# Side-chain edits to a helical minibinder against an OmpR/PhoB-type protein

The binder covered a surface formed mainly by short strands near the target's N-terminus, where aromatic and aliphatic side chains lie among glutamates, together with neighboring loops and a C-terminal helix. The target was an OmpR/PhoB-type domain-containing protein from Pseudoalteromonas, possibly a single domain of it, and the binder was a two-helix miniprotein of 67 residues. All structures and outcomes described here were computed, and none was tested experimentally.

Target sequence: MNTVAANSSDNAMELNKGFIFYHGEDYILSENQEVVKLEPLASKALLYLIEHSERAVSVEELLVKVWGSKFKSMKVVNRCVCLARKALADDMRNPKFIKTIPKRGYKFVGHCMIKNHYLELTAH

Starting binder sequence: DIARLRALIRRRDALVRQYAHLYVDLKENPSASEEEKEAIRRELKIIWPELQAVREEIEELAEALAQ

Structure prediction before any mutation:
């Protein structure tokens, strides 16, 4: 715990007030009282998209940052995005969390309101 | 205050972790007896409202501190 949680208060994020992403253990909890455990790489990909929500993130960037190699198949990224969308009950045709940007990659378009608010207030 | 907000966030995260572990155990443990499953369901029913109360308290305190 202490080796993983340099800031233990930031292990969970509120997403669109309908989901809690507990990225420390790769769980998504919904207001329907359901839990999905994401595969670790899908969880890392989702977290990366959230942390860079100001822009689209290319498939190549995700391969490098999440898989450590740009030479893996694009299919591994697409699969992880698919898994993240399913866990968030997201629809690629009307995305509330992850938008596909043609020819550019993926962008997190949801809202992580409470985490950003805490960061401003806690002065860490 | 900020110290209380941090404590509430830690409490929320602990409740989320507890809930998630029990939920997954209930869904993915084929050897659990019906009695064991019912005990887990009772625990989930106890944790859920406590989690919601902590989430509401966090939101209220964060909102007050932001003003």
């Amino acid at each position: 715990m202490n080796t993983v949680a340099a800031n233990s208060s930031d292990n969970a994020m509120e997403l669109n007030k309908g989901f809690i992403f507990y990225h420390g253990e790769d769980y998504i909890l919904s207001e329907n009282q359901e839990v999905v455990k994401l595969e670790p790489l899908a969880s890392k990909a989702l977290l990366y998209l959230i942390e860079h929500s100001e822009r689209a993130v290319s498939v190549e960037e995700l391969l490098v940052k999440v898989w450590g190699s740009k030479f893996k198949s694009m299919k591994v990224v697409n699969r992880c995005v698919c898994l993240a969308r399913k866990a968030l009950a997201d629809d690629m045709r009307n995305p509330k969390f992850i938008k596909t940007i043609p020819k550019r990659g993926y962008k997190f378009v949801g809202h992580c309101m409470i985490k950003n608010h805490y960061l401003e207030l806690t002065a860490h | 205050d900020i110290a209380r907000l941090r404590a509430l966030i830690r409490r929320r995260d602990a409740l989320v972790r507890q809930y998630a572990h029990l939920y997954v155990d209930l869904k993915e443990n084929p050897s659990a007896s019906e009695e064991e499953k019912e005990a887990i369901r009772r625990e989930l029913k106890i944790i859920w409202p406590e989690l919601q109360a902590v989430r509401e308290e966090i939101e209220e305190l964060a909102e007050a501190l932001a003003q």

Each variant was made from, and compared with, the working design, meaning the best design up to that point. All edits were to the binder.

## D13Q, Y23F, I58V and E59Y

Together, D13Q, Y23F, I58V and E59Y were predicted to be harmful. In helix 1, Gln13 packed against target Asn11, while Phe23 kept the tyrosine's contacts with target Glu34 and Val35. In helix 2, Val58 lost contact with target Tyr118, and Tyr59 traded a salt bridge to target Lys17 for packing on Met113. No single cause could be isolated, and the working design was unchanged.

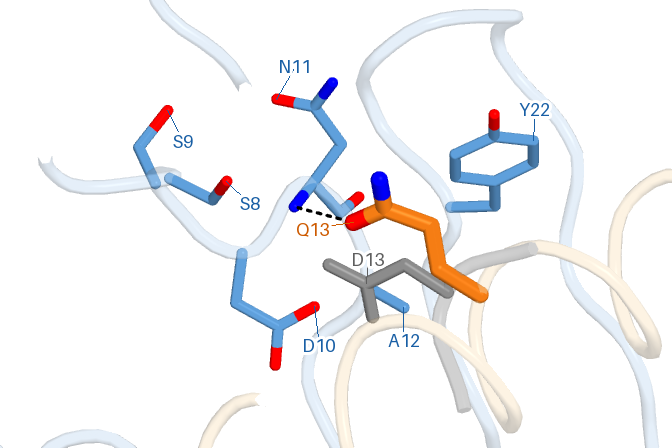
D13Q near target Ser9, Asp10 and Asn11, with the old side chain gray, the new one orange and target residues blue. Each close-up shows one of several predicted models, with close polar atoms joined by dashes; the text counts only contacts that most of the models share.

## R6V and I9M

R6V with I9M was predicted to be harmless, though it brought no gain and was not kept. Early in helix 1, Val6 gave up the arginine's contacts with target Thr122 and His124 and rested on Tyr118, while Met9 moved from target Tyr118 to Ile114. One set of contacts apparently compensated for the other.

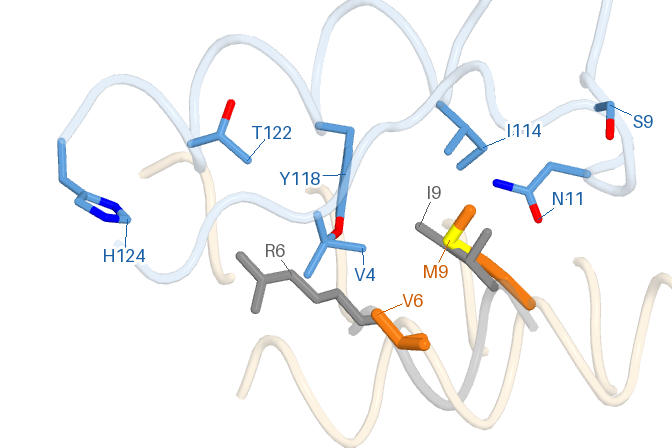
R6V and I9M with target Ile114, Tyr118, Thr122 and His124.

## R6N and R17T

Computed binding went down sharply with R6N and R17T, which were discarded. Asn6 found no stable partner. Midway along helix 1, Arg17 had packed on target Tyr22 and formed a salt bridge with Glu25, whereas Thr17 only hydrogen-bonded to Tyr22. Both new residues are also poorer helix formers than arginine, which may have contributed.

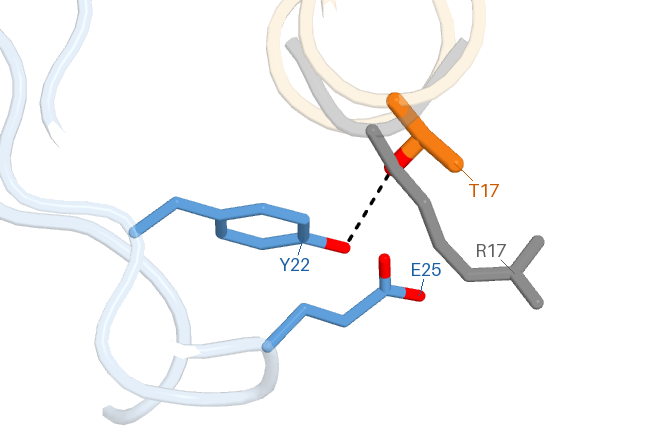
R17T beside target Tyr22 and Glu25.

## R12K and Y23R

The combination of R12K and Y23R was predicted to be severely damaging and was dropped. It gave no reliable binding geometry. Binder Arg12 had engaged both target Glu14 and the Ala12 backbone, which lysine's single amino group might struggle to do. Arg23 removed an aromatic ring that had lain against target Glu34 and Val35. Either loss could have mattered.

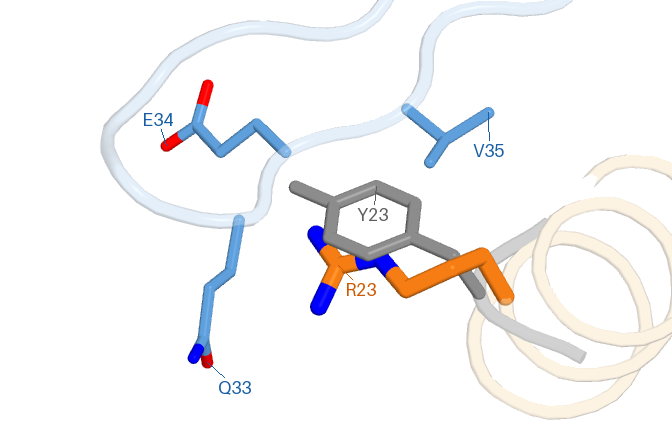
Y23R with target Gln33, Glu34 and Val35.

## R6K, D13N, Q18E and A20I

The variant carrying R6K, D13N, Q18E and A20I scored above the working design and replaced it. Binder Ile20 kept the alanine's contacts with target Tyr27 and Val35 and also reached Tyr22, plausibly filling this hydrophobic patch better. Asn13 hydrogen-bonded to the backbone of target Ser9, in a loop the aspartate had only grazed. Lys6 leaned on target Tyr118 in place of Thr122 and His124, and Glu18 made no lasting contact. The gain could not be assigned to one edit.

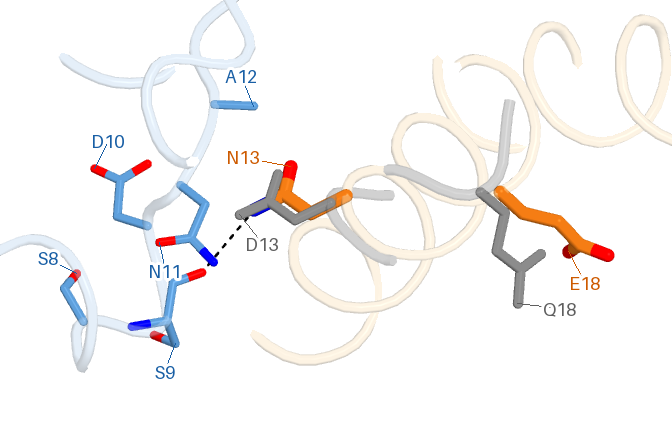
D13N and Q18E near the target segment from Ser8 to Ala12.

## N13L, I20L, Y23W and A62S

N13L, I20L, Y23W and A62S were jointly predicted to be very harmful and were not retained. The complex could not be modelled with confidence. Leu13 lacked the amide that had bonded to target Ser9, and Ser62 added polarity where alanine had touched target His117. Leu20 and Trp23 both reshaped the binder surface over target Val35, possibly spoiling the fit.

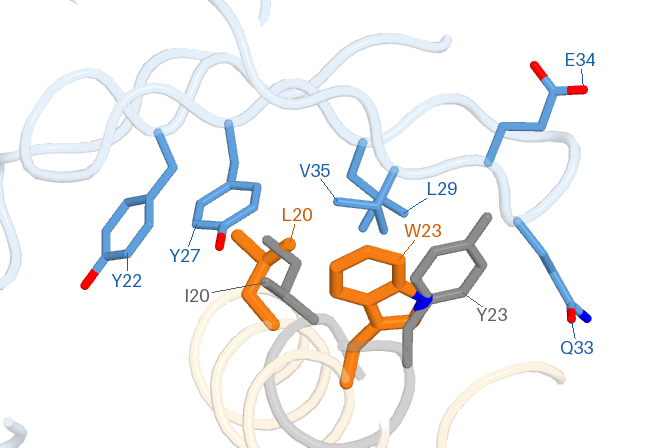
I20L and Y23W with target Tyr22, Tyr27, Glu34 and Val35.

## L65W and A66Q

Computed binding stayed about level with L65W and A66Q, so the working design stood. At the end of helix 2, Leu65 had packed on target Leu121, while the bulkier tryptophan merely brushed Tyr118. Binder position 66 had no steady partner before or after. This end of the binder seemed to contribute little.

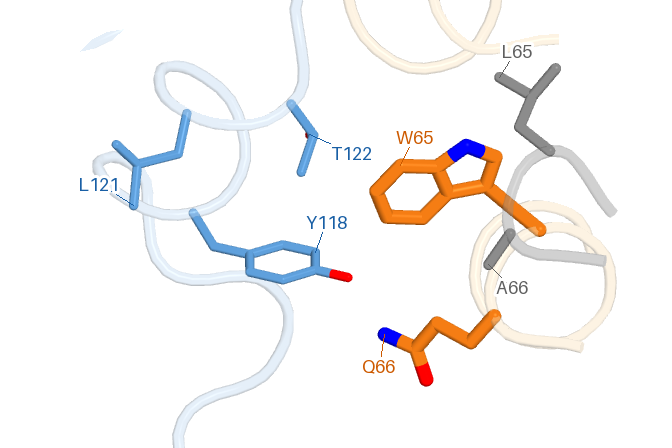
L65W and A66Q near target Tyr118, Leu121 and Thr122.

## I20M and L51A

With I20M and L51A, the variant scored far below the working design and was set aside. Its placement on the target was uncertain. Flexible methionine may have fitted target Tyr22, Tyr27 and Val35 less well than branched isoleucine. Binder Leu51, in helix 2, had hardly reached target Leu29, but shortening it could have loosened the binder's own packing.

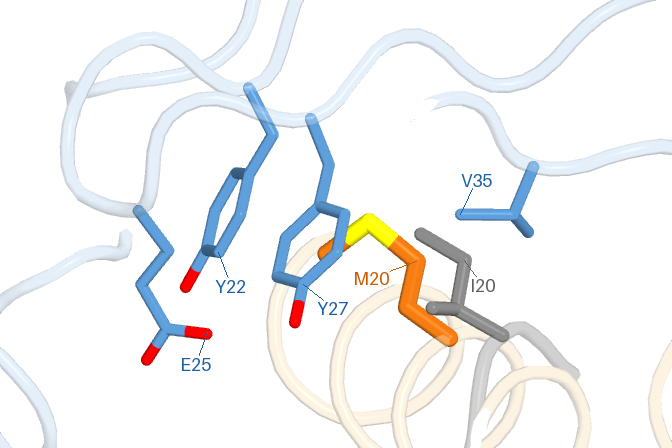
I20M with target Tyr22, Tyr27 and Val35.

## I20F and E59K

Pairing I20F with E59K was predicted to be highly damaging, and the pair was not adopted. No dependable bound structure emerged. A phenyl ring may have been too large for the space between target Tyr22, Tyr27 and Val35. Lys59 also reversed the charge that had paired with target Lys17, so this variant alone could not separate the two effects.

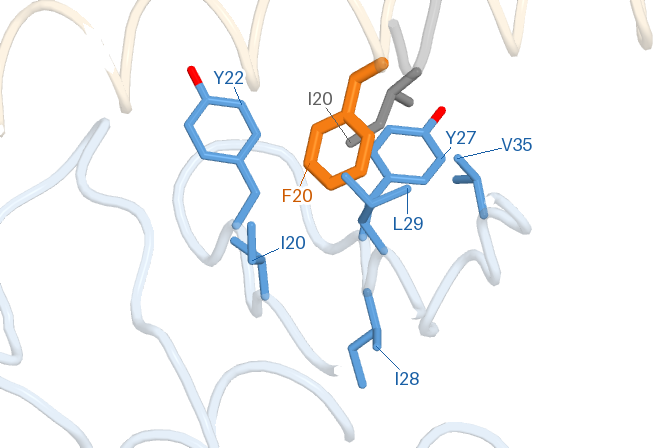
I20F among target Tyr22, Tyr27, Leu29 and Val35.

## R17G and E59K

Computed binding went up with R17G and E59K, and both were carried forward. Gly17 lost the salt bridge to target Glu25 and scarcely touched Tyr22. Lys59 gave up the salt bridge to target Lys17 and packed on Met113, while binder Arg55 gained a hydrogen bond to the backbone of target Gly18.

The contacts did not fully explain the gain, although the binder may have settled more favorably against the strands. The result also suggested that Phe20, more than Lys59, had troubled the preceding variant.

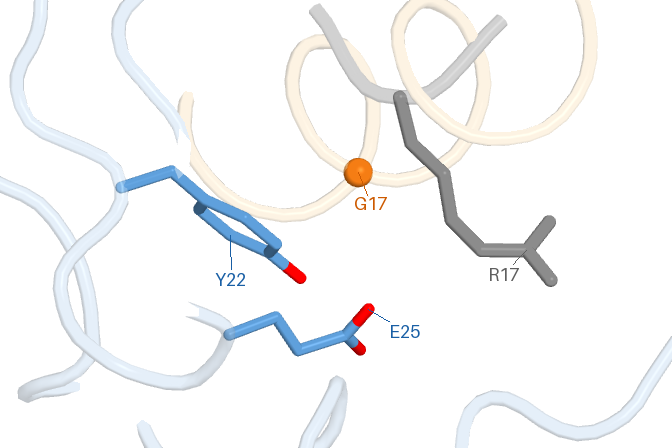
R17G beside target Tyr22 and Glu25.

## Y19H, Y23H, V24R and R55M

The set Y19H, Y23H, V24R and R55M was predicted to be strongly harmful and was discarded. No trustworthy complex was obtained. The histidines replaced tyrosines that had covered target Leu29, Glu34 and Val35, and Arg24 put a charge where valine had met target Tyr27. Met55 could form neither the salt bridge to target Glu14 nor the hydrogen bond to Gly18.

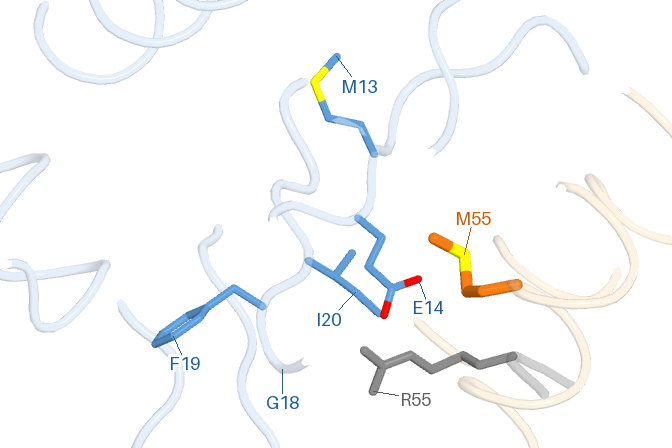
R55M with target Glu14, Gly18 and Ile20.

## Y19I, L51Q, K59P and L65M

A variant with Y19I, L51Q, K59P and L65M scored far below the working design and was dropped. Ile19 still touched target Leu29 but lost the tyrosine's packing on Val35 and hydrogen bonding to Gln33. Pro59 left target Met113 and probably distorted helix 2. Gln51 only grazed target Ile20, and Met65 reached Leu121. The binder shifted, breaking the salt bridge from its Arg12 to target Glu14.

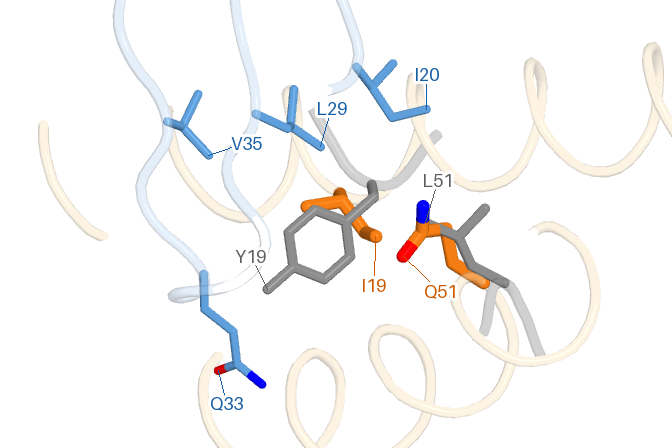
Y19I and L51Q with target Ile20, Leu29, Gln33 and Val35.

## L5F and W48Y

L5F and W48Y sent computed binding down and were not kept. In helix 2, Trp48 had spanned target Leu29, Glu31 and Gln33. The smaller tyrosine retained Gln33 and bonded to the Glu31 backbone but lost Leu29, perhaps a poor exchange for hydrophobic burial. In helix 1, Phe5 moved from target Ile114 to Tyr118 and Leu121.

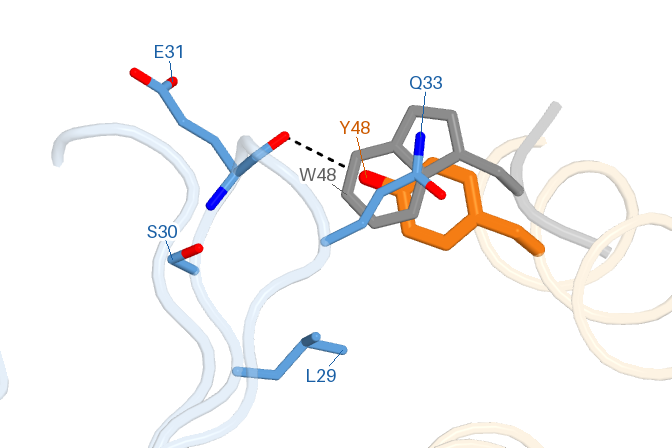
W48Y with target Leu29, Glu31 and Gln33.

## I9V, I20A, R55M and K59E

Taken together, I9V, I20A, R55M and K59E were predicted to be very damaging, leaving the working design in place. Val9 lost target Ile114, and Ala20 no longer reached target Tyr22. Met55 kept packing on target Ile20 but lost the polar links to Glu14 and Gly18, and binder Arg12 also released Glu14. The restored salt bridge from Glu59 to target Lys17 evidently did not compensate.

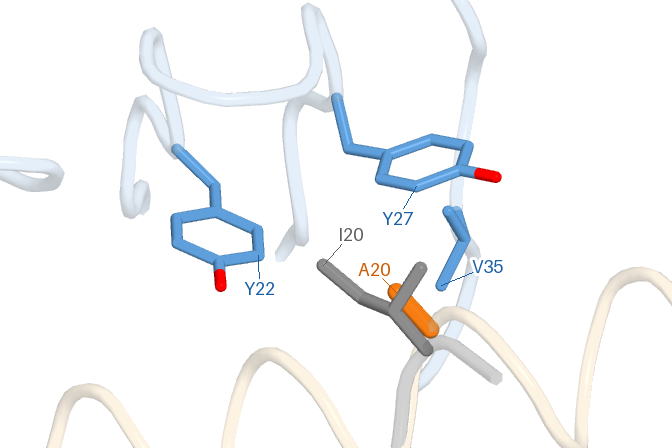
I20A with target Tyr22, Tyr27 and Val35.

## Y19D, W48F, K59H and L65M

Computed binding fell steeply with Y19D, W48F, K59H and L65M, and none was retained. The binder's position could not be established. Asp19 replaced a ring lying on target Leu29 and Val35 with a charge that would be costly to bury, and Phe48 shrank the other ring over Leu29. His59 replaced the lysine on target Met113, while position 65 had had no stable partner.

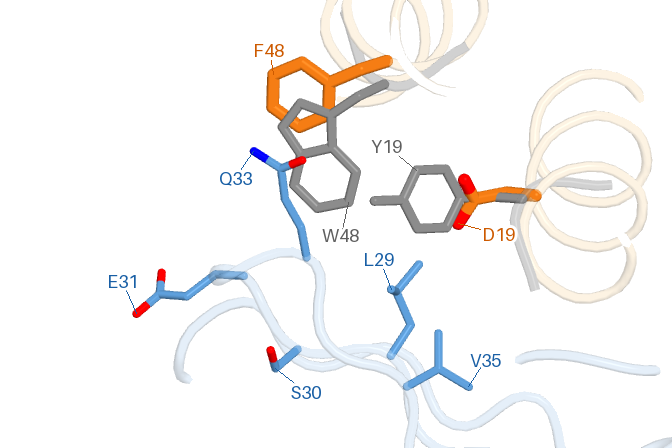
W48F and Y19D, laid onto the earlier design's pose, with target Leu29, Glu31, Gln33 and Val35.

## L5F, L51M, K59E and L65Y

The edits L5F, L51M, K59E and L65Y were predicted to be harmful as a group and were set aside. Phe5 left target Ile114 and, like Tyr65, packed on Leu121. Met51 reached target Leu29, and Glu59 exchanged target Met113 for Lys17. Meanwhile, binder Tyr19 and Arg55 lost hydrogen bonds to the target's Gln33 side chain and Gly18 backbone, respectively, which may have outweighed the new packing.

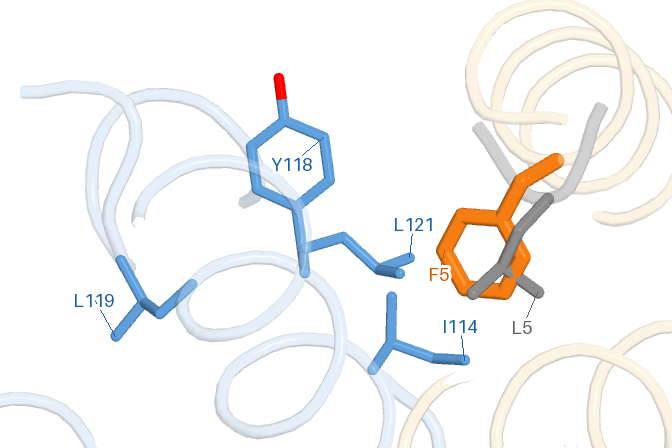
L5F with target Ile114, Tyr118 and Leu121.

## I47V and I58V

I47V and I58V were predicted to be tolerated, without enough benefit to displace the working design. Each removed one carbon from a side chain in helix 2. Position 47 had no steady target contact, and position 58 only skimmed target Met113 and Ile114 with either residue, so there was probably little to lose.

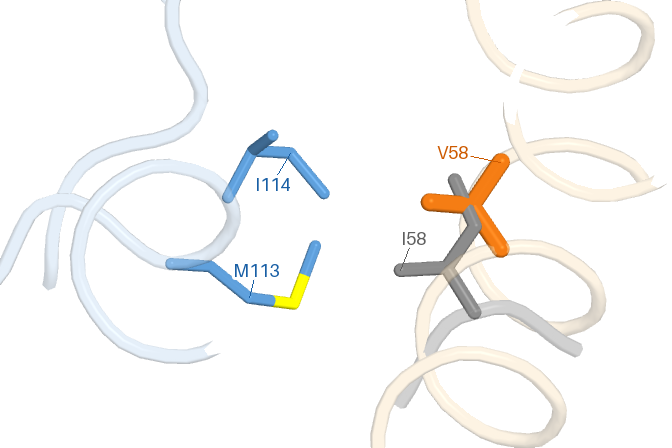
I58V near target Met113 and Ile114.

## V16A, G17R, E35G and R55M

The variant combining V16A, G17R, E35G and R55M scored below the working design and was not adopted. Ala16 retained only faint contact with target Ile20, Tyr22 and Leu29, where valine had packed. Met55 lay against target Glu14, Gly18 and Ile20 without arginine's polar bonds. Arg17 regained target Tyr22 and the Glu25 salt bridge, apparently too little to offset these losses. Gly35 had no stable target contact.

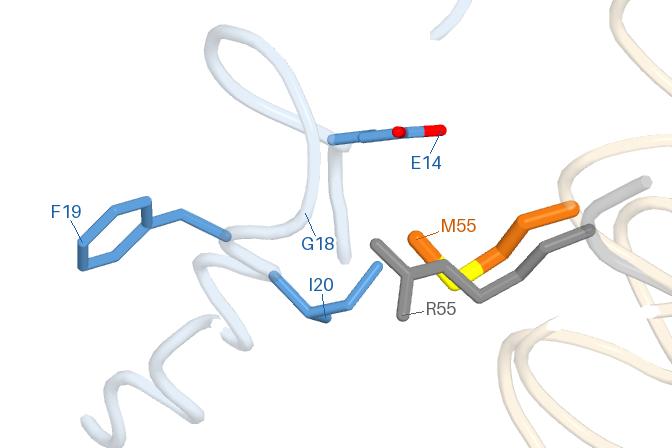
R55M against target Glu14, Gly18 and Ile20.

## L5N, K6L, V16G and R55A

L5N, K6L, V16G and R55A were collectively predicted to be severely harmful and were discarded. The bound arrangement was too uncertain to interpret. Gly16 and Ala55 stripped away side chains that had covered target Ile20, and the alanine could not pair with Glu14. Asn5 replaced a hydrophobic partner of target Ile114, whereas Lys6 had had no lasting contact to lose.

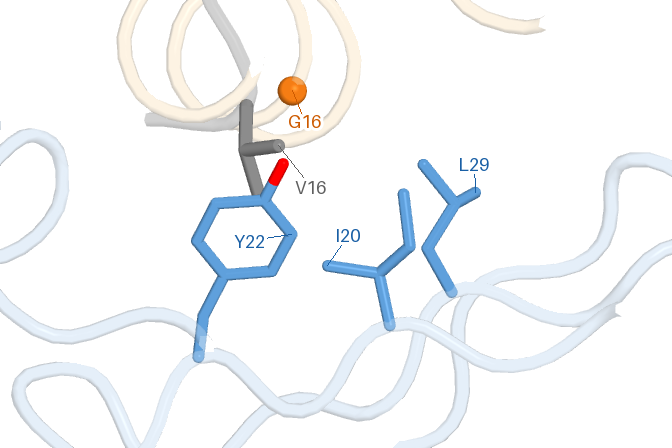
V16G with target Ile20, Tyr22 and Leu29.

## The final design and what the target favored

The best design carried R6K, D13N, R17G, Q18E, A20I and E59K. It scored far above the starting design, and its interface was modelled with confidence.

Final binder sequence: DIARLKALIRRRNALVGEYIHLYVDLKENPSASEEEKEAIRRELKIIWPELQAVREEIKELAEALAQ

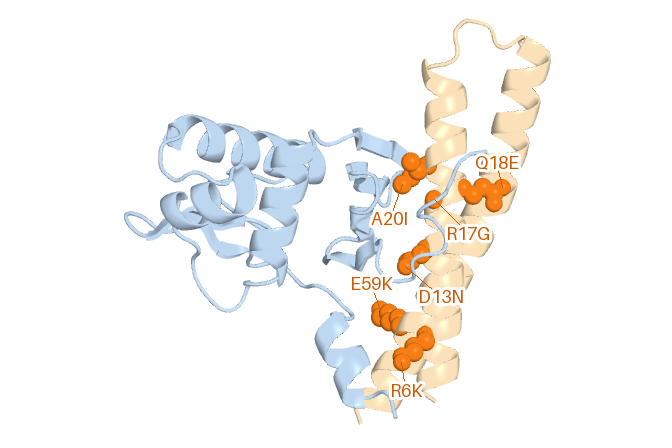
The final complex, with the target pale blue, the binder pale orange and side chains that differ from the start as orange spheres.

The predictions favored close hydrophobic coverage of the target's strands, although edits were always combined and individual preferences remain inferences. Binder Val16 covered target Ile20, Tyr22 and Leu29, and binder Ile20 fitted against target Tyr22, Tyr27 and Val35, with binder Val24 also on Tyr27. Large aromatics completed this surface: binder Tyr19 on target Leu29 and Val35, hydrogen-bonded to Gln33; binder Tyr23 on target Glu34 and Val35; and binder Trp48 across target Leu29, Glu31 and Gln33.

Around this core, the predictions favored arginines at binder positions 12 and 55 to pair with target Glu14, with Arg55 also bonding to the Gly18 backbone. Binder Asn13 and His21 supplied hydrogen bonds to target Asn11 and Glu25. Binder Leu5 and Ile9 rested on target Ile114, and binder Lys59 on target Met113. Salt bridges to target Lys17 and Glu25 appeared dispensable, and binder positions 47, 58, 65 and 66 tolerated some change.

The predictions argued against shrinking binder Val16, replacing binder Ile20 with alanine, leucine, methionine or phenylalanine, altering the three aromatics, or substituting Arg12 or Arg55. Every variant containing one of these changes scored below its working design.